The target is a histidine phosphatase family protein from the Bacteroidota/Chlorobiota group: MKTLLLVRHAKSSWENAELTDFDRPLNERGLRDAPFMAKLTKEKGIAPDLIISSPAIRAITTARLFAKELKYSLRSIQTNEIIYTTGPKEILNMLSIVDDSKNCVMLFGHNPDMTAIANYLSDEDIENLPTAAVLCIDFYIESWSALSDETGKVRFYEYPKKYLKKN

The starting design is a 67-residue minibinder: SSFWDEVFKKNNVDQILSIFAKILKAMSSKEEKEKILKELEKRLKKRFKDGKYKKLFEEIKYDFLND

Structure prediction before any mutation:
Amino acid sequence: MKTLLLVRHAKSSWENAELTDFDRPLNERGLRDAPFMAKLTKEKGIAPDLIISSPAIRAITTARLFAKELKYSLRSIQTNEIIYTTGPKEILNMLSIVDDSKNCVMLFGHNPDMTAIANYLSDEDIENLPTAAVLCIDFYIESWSALSDETGKVRFYEYPKKYLKKN
Amino acid sequence: SSFWDEVFKKNNVDQILSIFAKILKAMSSKEEKEKILKELEKRLKKRFKDGKYKKLFEEIKYDFLND
């Protein structure tokens, strides 16, 4: 069995227009939401074998906040530029070649790609993954190369608005 | 010249998107946000022919229409 967690990066700041999009950081809400969602993910019993993130600052910062709570080595987080520069097909191809010794993979990325991948892989119809959402999908497959349309079953779908006020 | 013309004349793509993200954050009407986003996309397409703005624009669109 393989498990994939899709995580959309936490809410980012638009306050500094001199930064490139790549360097745009989390805002105060994102810094609140990411540790909260990381703790909730730990309480669900998640222990990832592999964390892969977009290298964009808002994504890798979200991944680091999750790694801290999940006791995953920050130095072990892998970045892949494809998650930032391309689309859902290329990201799915990247997932298909993950080492089969990895059984629980956590992927940190961006919309619309995360929502598109969620709907392609799972048995749920998700309109939009909000920031810091965590979607956990189980697959009855022996290899990541067998990831395909609707092969996954959603174990849980969580997001900050279920628990926290928007303010 | 309009507010749109001045913003697009004076700013790069990151600055334009930051300005409109602040405007959209202050709005409450989904219908009005849709109008702003439509015009923003039209002008981005006209100004930035390489299309590099597209992924970031879609991220903003989803954030302000569906969040």

The site is built largely from target loops. It includes a stretch from H9 to R24 containing W14, a patch around Y84, the segment H110 to D113, and N128 to T131, with basic residues such as R8, K11, R29 and R58 among them. Nothing here is measured in a lab: every structure and every outcome is computed.

Each round applies one or more swaps to the incumbent, the best design so far. Residues of the target are labelled as such from here on, and all others belong to the binder. The starting design cannot be placed on the target with confidence.

Round 1 makes K52->L and N66->Y, both in helix 4. The predicted effect on binding is strongly favorable, and the pair is carried forward. The binder now has a defined position, with L52 against target Y84 and Y66 just grazing target K161 and K166. Leucine is a natural nonpolar partner for an aromatic ring, but the swaps arrive together, so neither can take the credit alone.

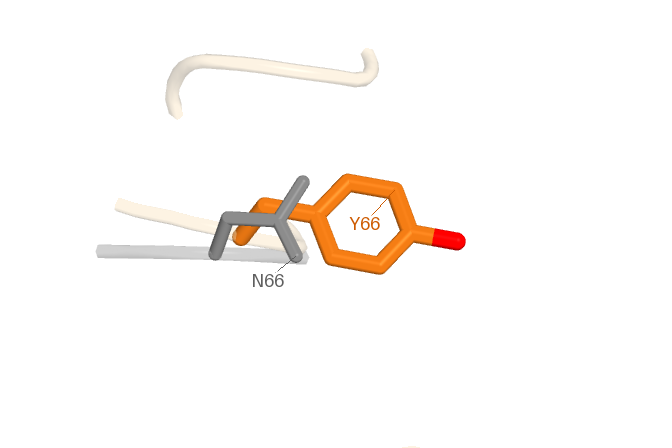
N66->Y with the old binder overlaid on the new pose and no target residue near enough to draw; in close-ups the old side chain is gray, the new one orange and target residues blue. In every panel, a dashed line is a polar contact in that particular model; the description keeps to bonds found in a majority of the models.

Round 2 tries Y62->S in helix 4. With this swap included, the binder is predicted to underperform the incumbent. The tyrosine lies across target R8, P130 and T131, whereas serine offers a hydrogen bond to target R8. That bond probably cannot repay the surface lost with the ring.

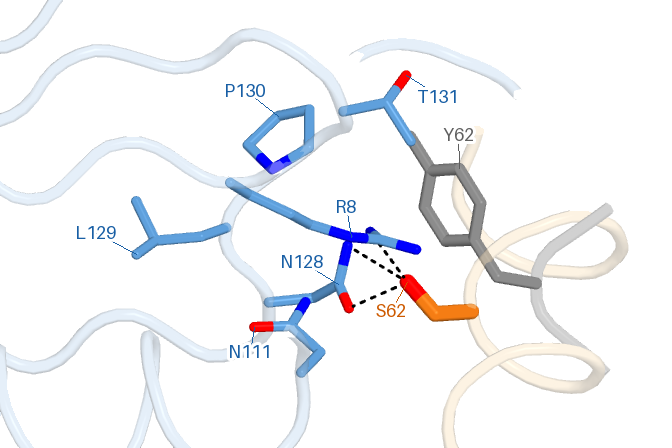
Y62->S beside target R8, N128, P130 and T131.

Round 3 combines A21->H in helix 2 with I60->F in helix 4. Predicted affinity shows a steep decline from the incumbent. Both original side chains rest on target W14, and with rings in their place the binder has no reliable placement. Crowding around the tryptophan is a plausible cause, though either swap could be responsible.

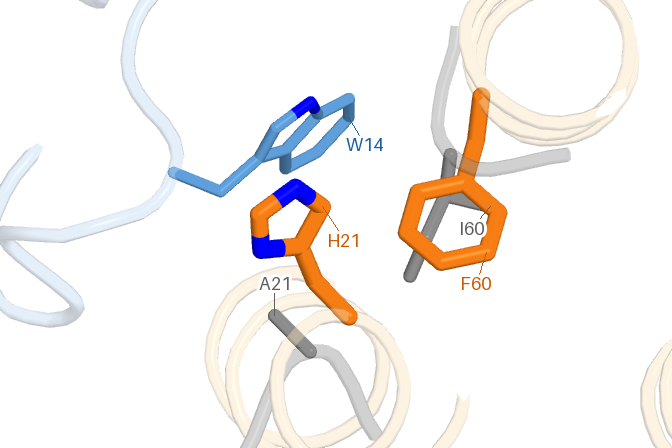
A21->H and I60->F around target W14.

Round 4 puts K25->R in helix 2 and K55->R in helix 4, and modelled affinity falls far below the incumbent's. Position 25 keeps its salt bridge to target E15. Position 55 changes more. The lysine touches target Y84 and H110, hydrogen bonds to the backbone of target T86 and pairs with target D113. Arginine loses these polar links and brings its positive charge close to target R58. This suggests a niche fitted to lysine's compact tip, although the swap is not tested alone.

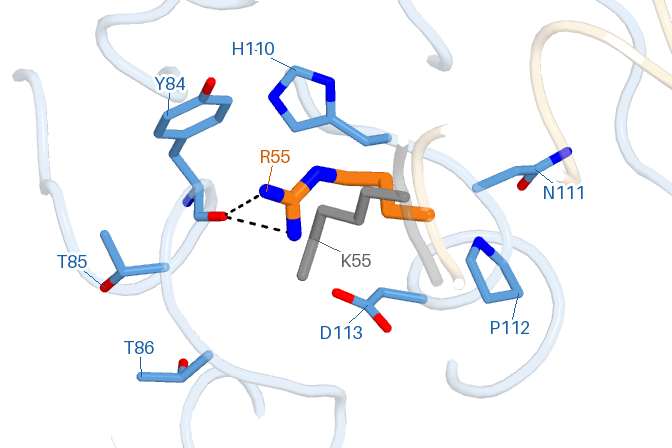
K55->R among target Y84, T86, H110, P112 and D113.

Round 5 makes L56->I in helix 4. The predicted effect is favorable, and this design becomes the incumbent. Either isomer sits against target D21, so the visible changes lie elsewhere: S18 and K22 gain hydrogen bonds to the backbone of target W14 and E15 respectively, while K54 and K55 give up some packing. Isoleucine branches closer to the main chain, which may adjust how the binder is seated.

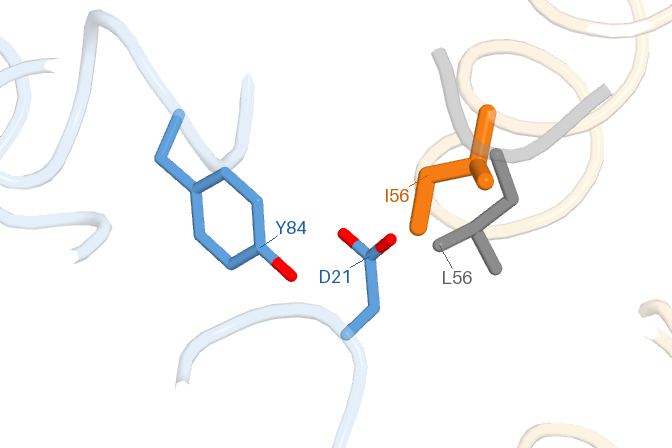
L56->I near target D21 and Y84.

Round 6 tries K49->G in a loop. A binder carrying it is expected to fall well short of the incumbent. Neither residue has a lasting contact with the target, so local contacts do not explain the loss. Glycine may loosen the loop leading into helix 4.

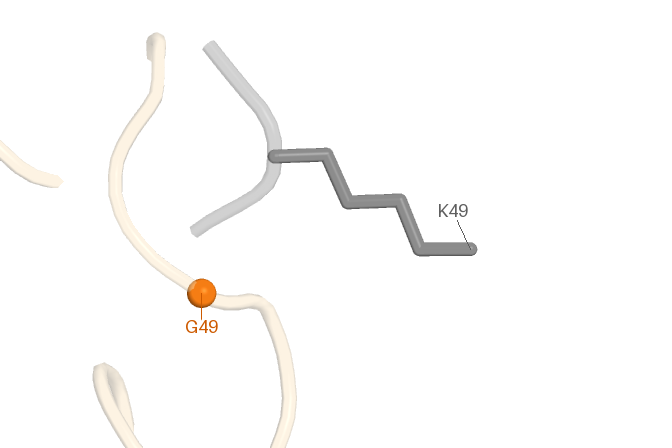
K49->G with the old binder overlaid on the new pose and no target residue near enough to draw.

Round 7 applies A21->H and I60->F to the present incumbent. The prediction is again a large decline. This time the binder is placed, and both new rings touch target W14, as the old side chains do. However, K22 leaves target E15 and K55 leaves target P112. The extra bulk seems to be accommodated only by disturbing the rest of the interface.

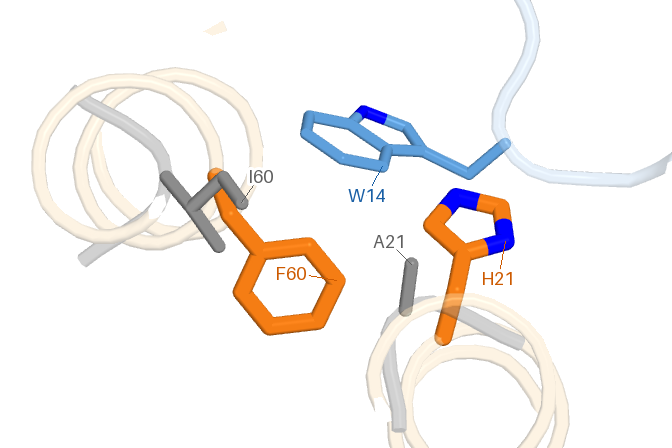
The swaps A21->H and I60->F next to target W14.

Round 8 places N11->L in a loop, and predicted affinity drops sharply. Position 11 makes no sustained target contact before or after, so the cause is unclear; asparagine may help shape the turn before helix 2. E59 gains salt bridges to target R24 and R58, a reminder that attractive new contacts can appear in a design that fares poorly overall.

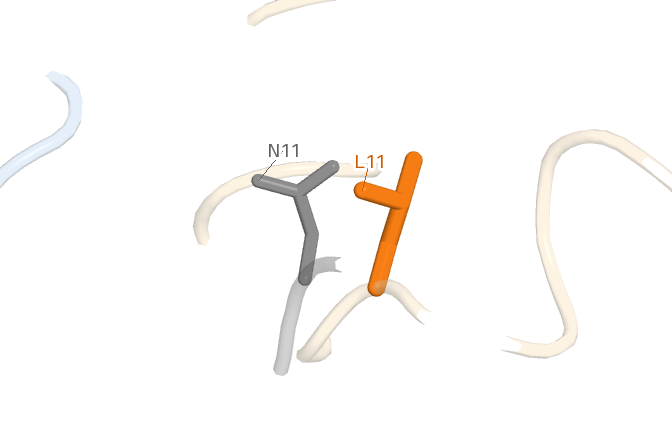
N11->L, with no target residue close enough to draw.

Round 9 returns to Y62->S. The computed effect on binding is strongly unfavorable. In this incumbent the tyrosine hydrogen bonds to target E127 and leans on target N128. Serine bonds to target N128 but loses the packing, so the ring again seems to matter more than simply having a hydroxyl.

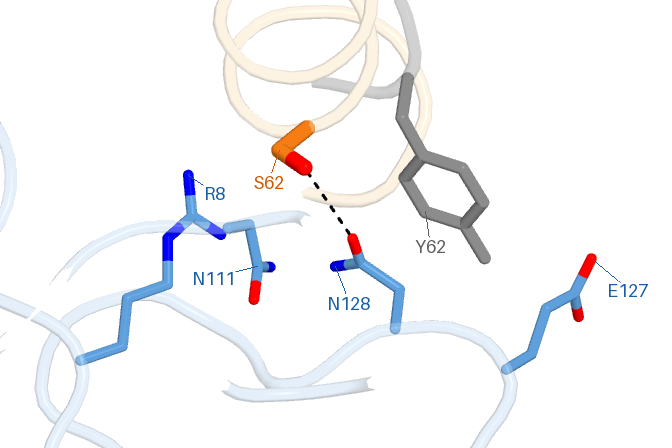
Y62->S beside target R8, N111, E127 and N128.

Round 10 tries D63->L in helix 4. With leucine here, the binder is predicted to trail the incumbent badly. The aspartate forms a salt bridge with target R8, and the variant has no dependable docked position. Leucine is of similar size but offers nothing to a positive charge.

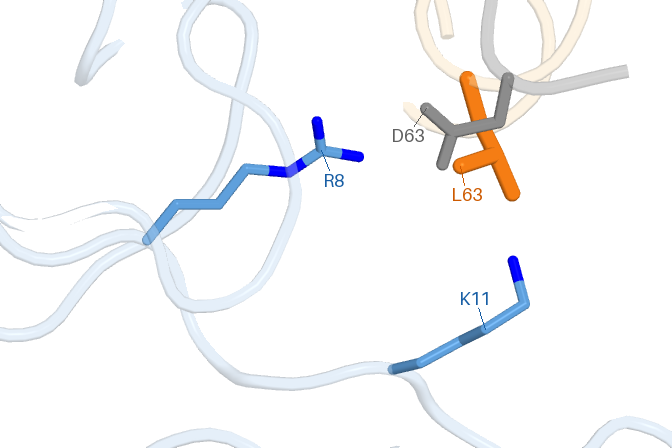
D63->L near target R8 and K11.

Round 11 tries D63->F. Modelled affinity again declines steeply, and once more the binder cannot be placed with confidence. An aromatic ring can stack on arginine, but it does not appear to substitute for the salt bridge to target R8. Together, these two rounds suggest that position 63 needs its carboxylate.

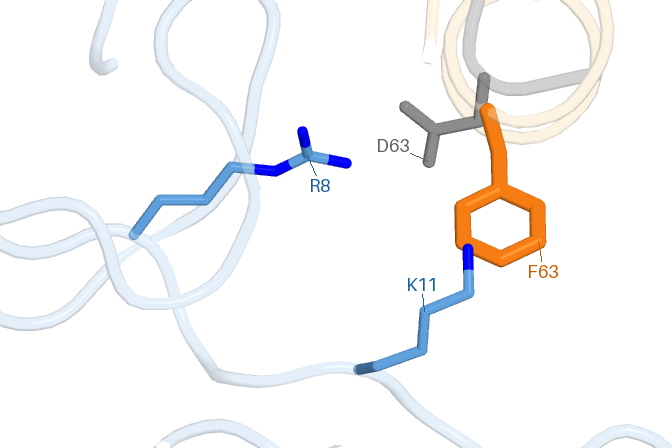
D63->F, with the variant overlaid on the earlier design's pose, near target R8 and K11.

Round 12 pairs K10->I in helix 1 with I60->F, and predicted affinity decreases relative to the incumbent. Position 10 stays clear of the target. F60 touches target W14 as I60 does, while K22 loses its hold on target E15. The larger ring finds no new partner, but its effect cannot be separated from that of the helix 1 swap.

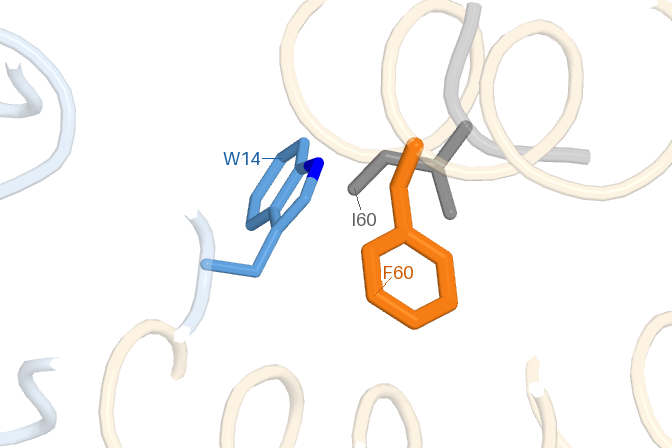
I60->F against target W14.

Round 13 pairs N11->L with I60->F. The expected effect on binding is unfavorable. L11 remains off the interface, F60 stays on target W14, and I56 now reaches that tryptophan too. The predicted loss is milder than for N11->L alone, so phenylalanine need not be harmful in every setting, and the effects of swaps cannot be assumed to add.

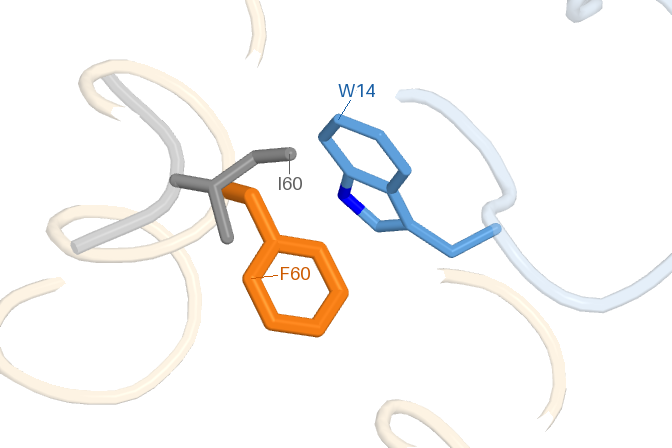
I60->F beside target W14.

Round 14 makes D14->M in helix 2 and restores the original lysine with L52->K. With both included, the binder is predicted to underperform the incumbent. D14 touches target T20 and hydrogen bonds to the backbone of target D21. Methionine gives up that bond and spreads over target W14, D21 and R24, while K52 loses touch with target Y84 and the binder shifts. Either lost contact could underlie the result.

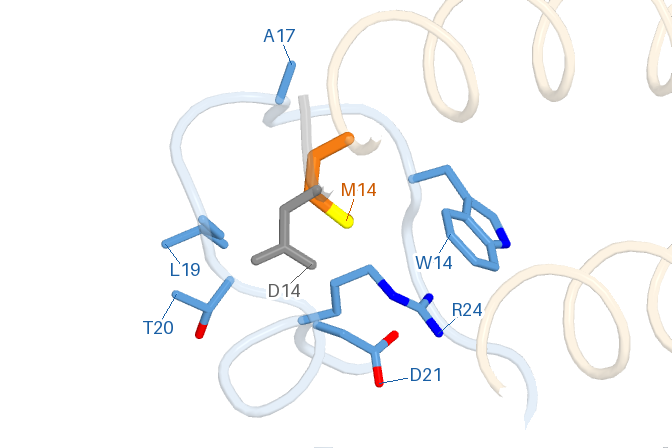
D14->M among target W14, T20, D21 and R24.

Round 15 tries E59->Q in helix 4. Computed affinity declines markedly. The glutamate lies against target R8 and N111, forming a salt bridge with the arginine and a hydrogen bond to the asparagine's backbone. Glutamine instead hydrogen bonds to target R58. Because the swap keeps the shape and removes the charge, it points to negative charge as what this arginine-rich pocket favors.

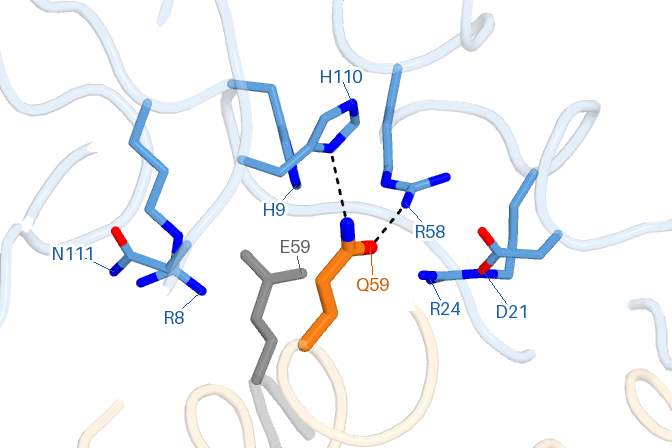
E59->Q among target R8, R24, R58 and N111.

Round 16 makes L52->V, and predicted affinity is about level with the incumbent, which stays in place. Valine keeps the contact with target Y84 and also touches target T85. The position seems to accept nonpolar side chains of somewhat different sizes.

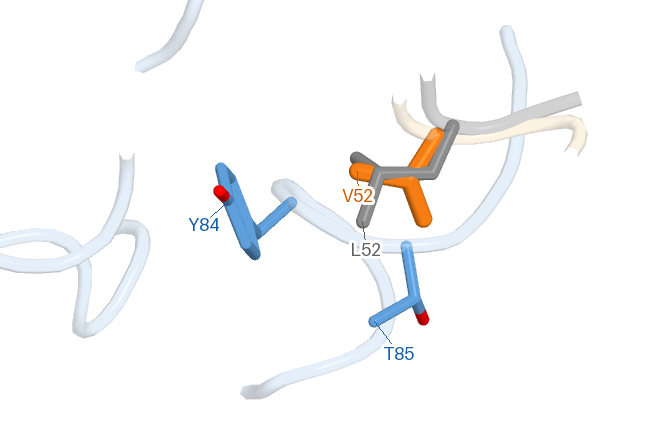
L52->V beside target Y84 and T85.

Round 17 makes D14->N. The predicted effect on binding is favorable, and the swap is carried forward. Asparagine keeps the contact with target T20 and the hydrogen bond to the backbone of target D21, and it adds a contact with target L19. It may help by shedding a negative charge near an acidic target residue while preserving the bond that methionine loses. Elsewhere, K54 and K55 regain their earlier packing. K22 lets go of target E15, so that contact, lost in many earlier variants, appears dispensable.

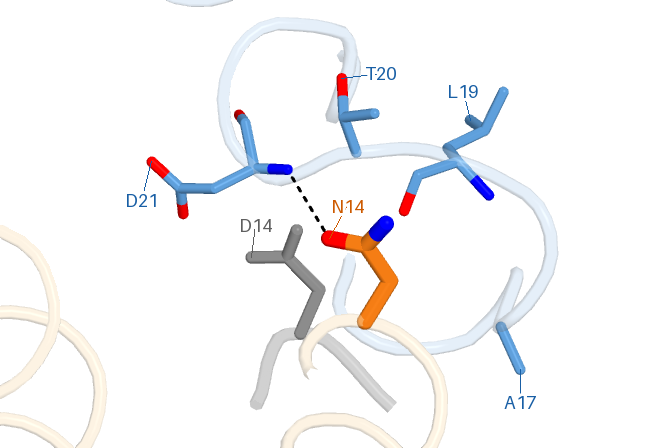
D14->N beside target A17, L19, T20 and D21.

Round 18 applies Y62->S to this incumbent. The binder is expected to underperform it by a wide margin. Serine hydrogen bonds to target R8 and N128 but cannot cover target R8 and P130 as the ring does, and L52 slips off target Y84. In each background, trading the ring's broad contact for small polar ones lowers predicted affinity.

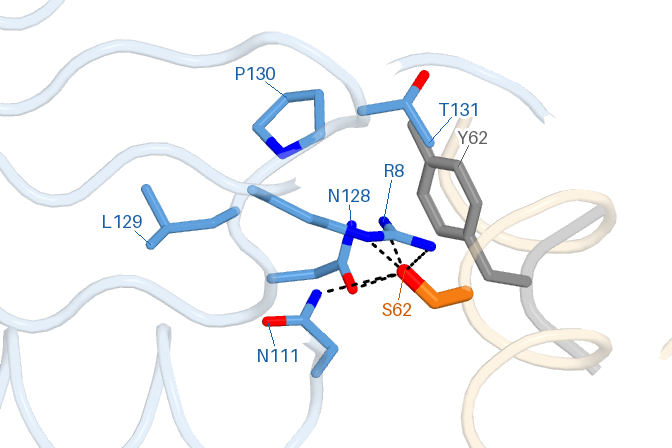
Y62->S near target R8, N128, P130 and T131.

Round 19 tries F64->M in helix 4. Predicted affinity shows a large decline from the incumbent. Phenylalanine rests against target W14, whereas methionine makes no lasting target contact. Being nonpolar is apparently not enough here; a rigid, flat ring probably meets the tryptophan better than a flexible chain.

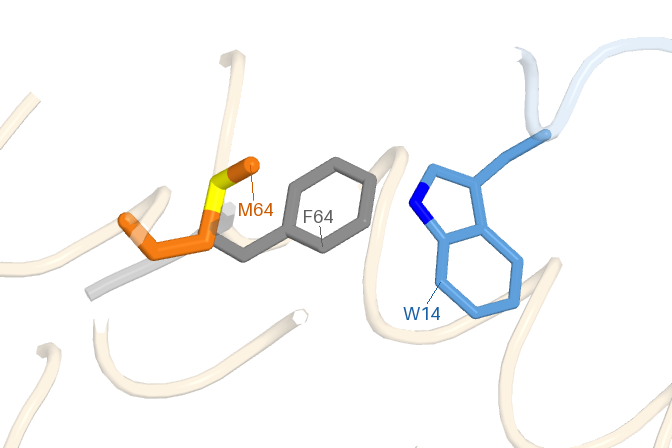
F64->M next to target W14.

The best design overall is the one from round 17, carrying D14->N, K52->L, L56->I and N66->Y. It is predicted to bind far better than the start, with a confidently modelled interface.

Its sequence is: SSFWDEVFKKNNVNQILSIFAKILKAMSSKEEKEKILKELEKRLKKRFKDGLYKKIFEEIKYDFLYD

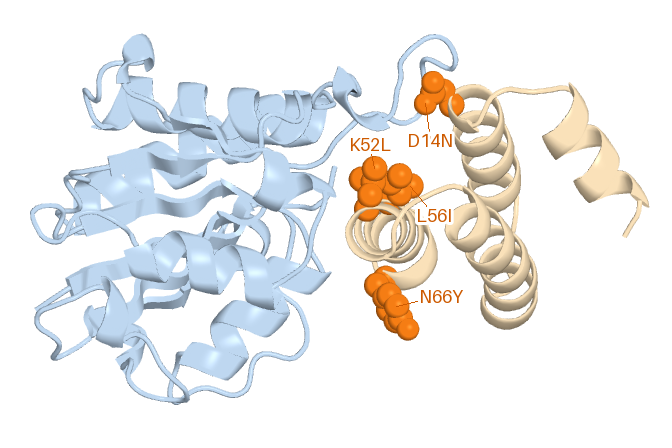
The whole final complex, with the target in pale blue, the binder in pale orange and the side chains that differ from the start as orange spheres.

The predictions favor a binder that surrounds target W14 with nonpolar side chains from helices 2 and 4: L17, A21, I60 and F64. The ring at 64 is worth keeping, while enlarging 21 and 60 together is disfavored. Target Y84 is suited by leucine or valine at 52. Near target D21, isoleucine is preferred to leucine at 56, and a neutral, hydrogen-bonding asparagine is preferred to aspartate at 14. Position 62 favors tyrosine over serine, with its ring against target R8 and P130.

The predictions also favor acids facing the target's basic residues. In the final model E59 pairs with target R24 and R58, D63 with target K11, and D67 with target K11, R29 and K161. The partners of 59 and 63 vary between models, but every tested removal of either charge is costly. Opposite target D113, lysine at 55 looks a safer choice than arginine. Finally, the predictions argue against leucine at 11 and glycine at 49, even though these loop positions have no lasting contact with the target.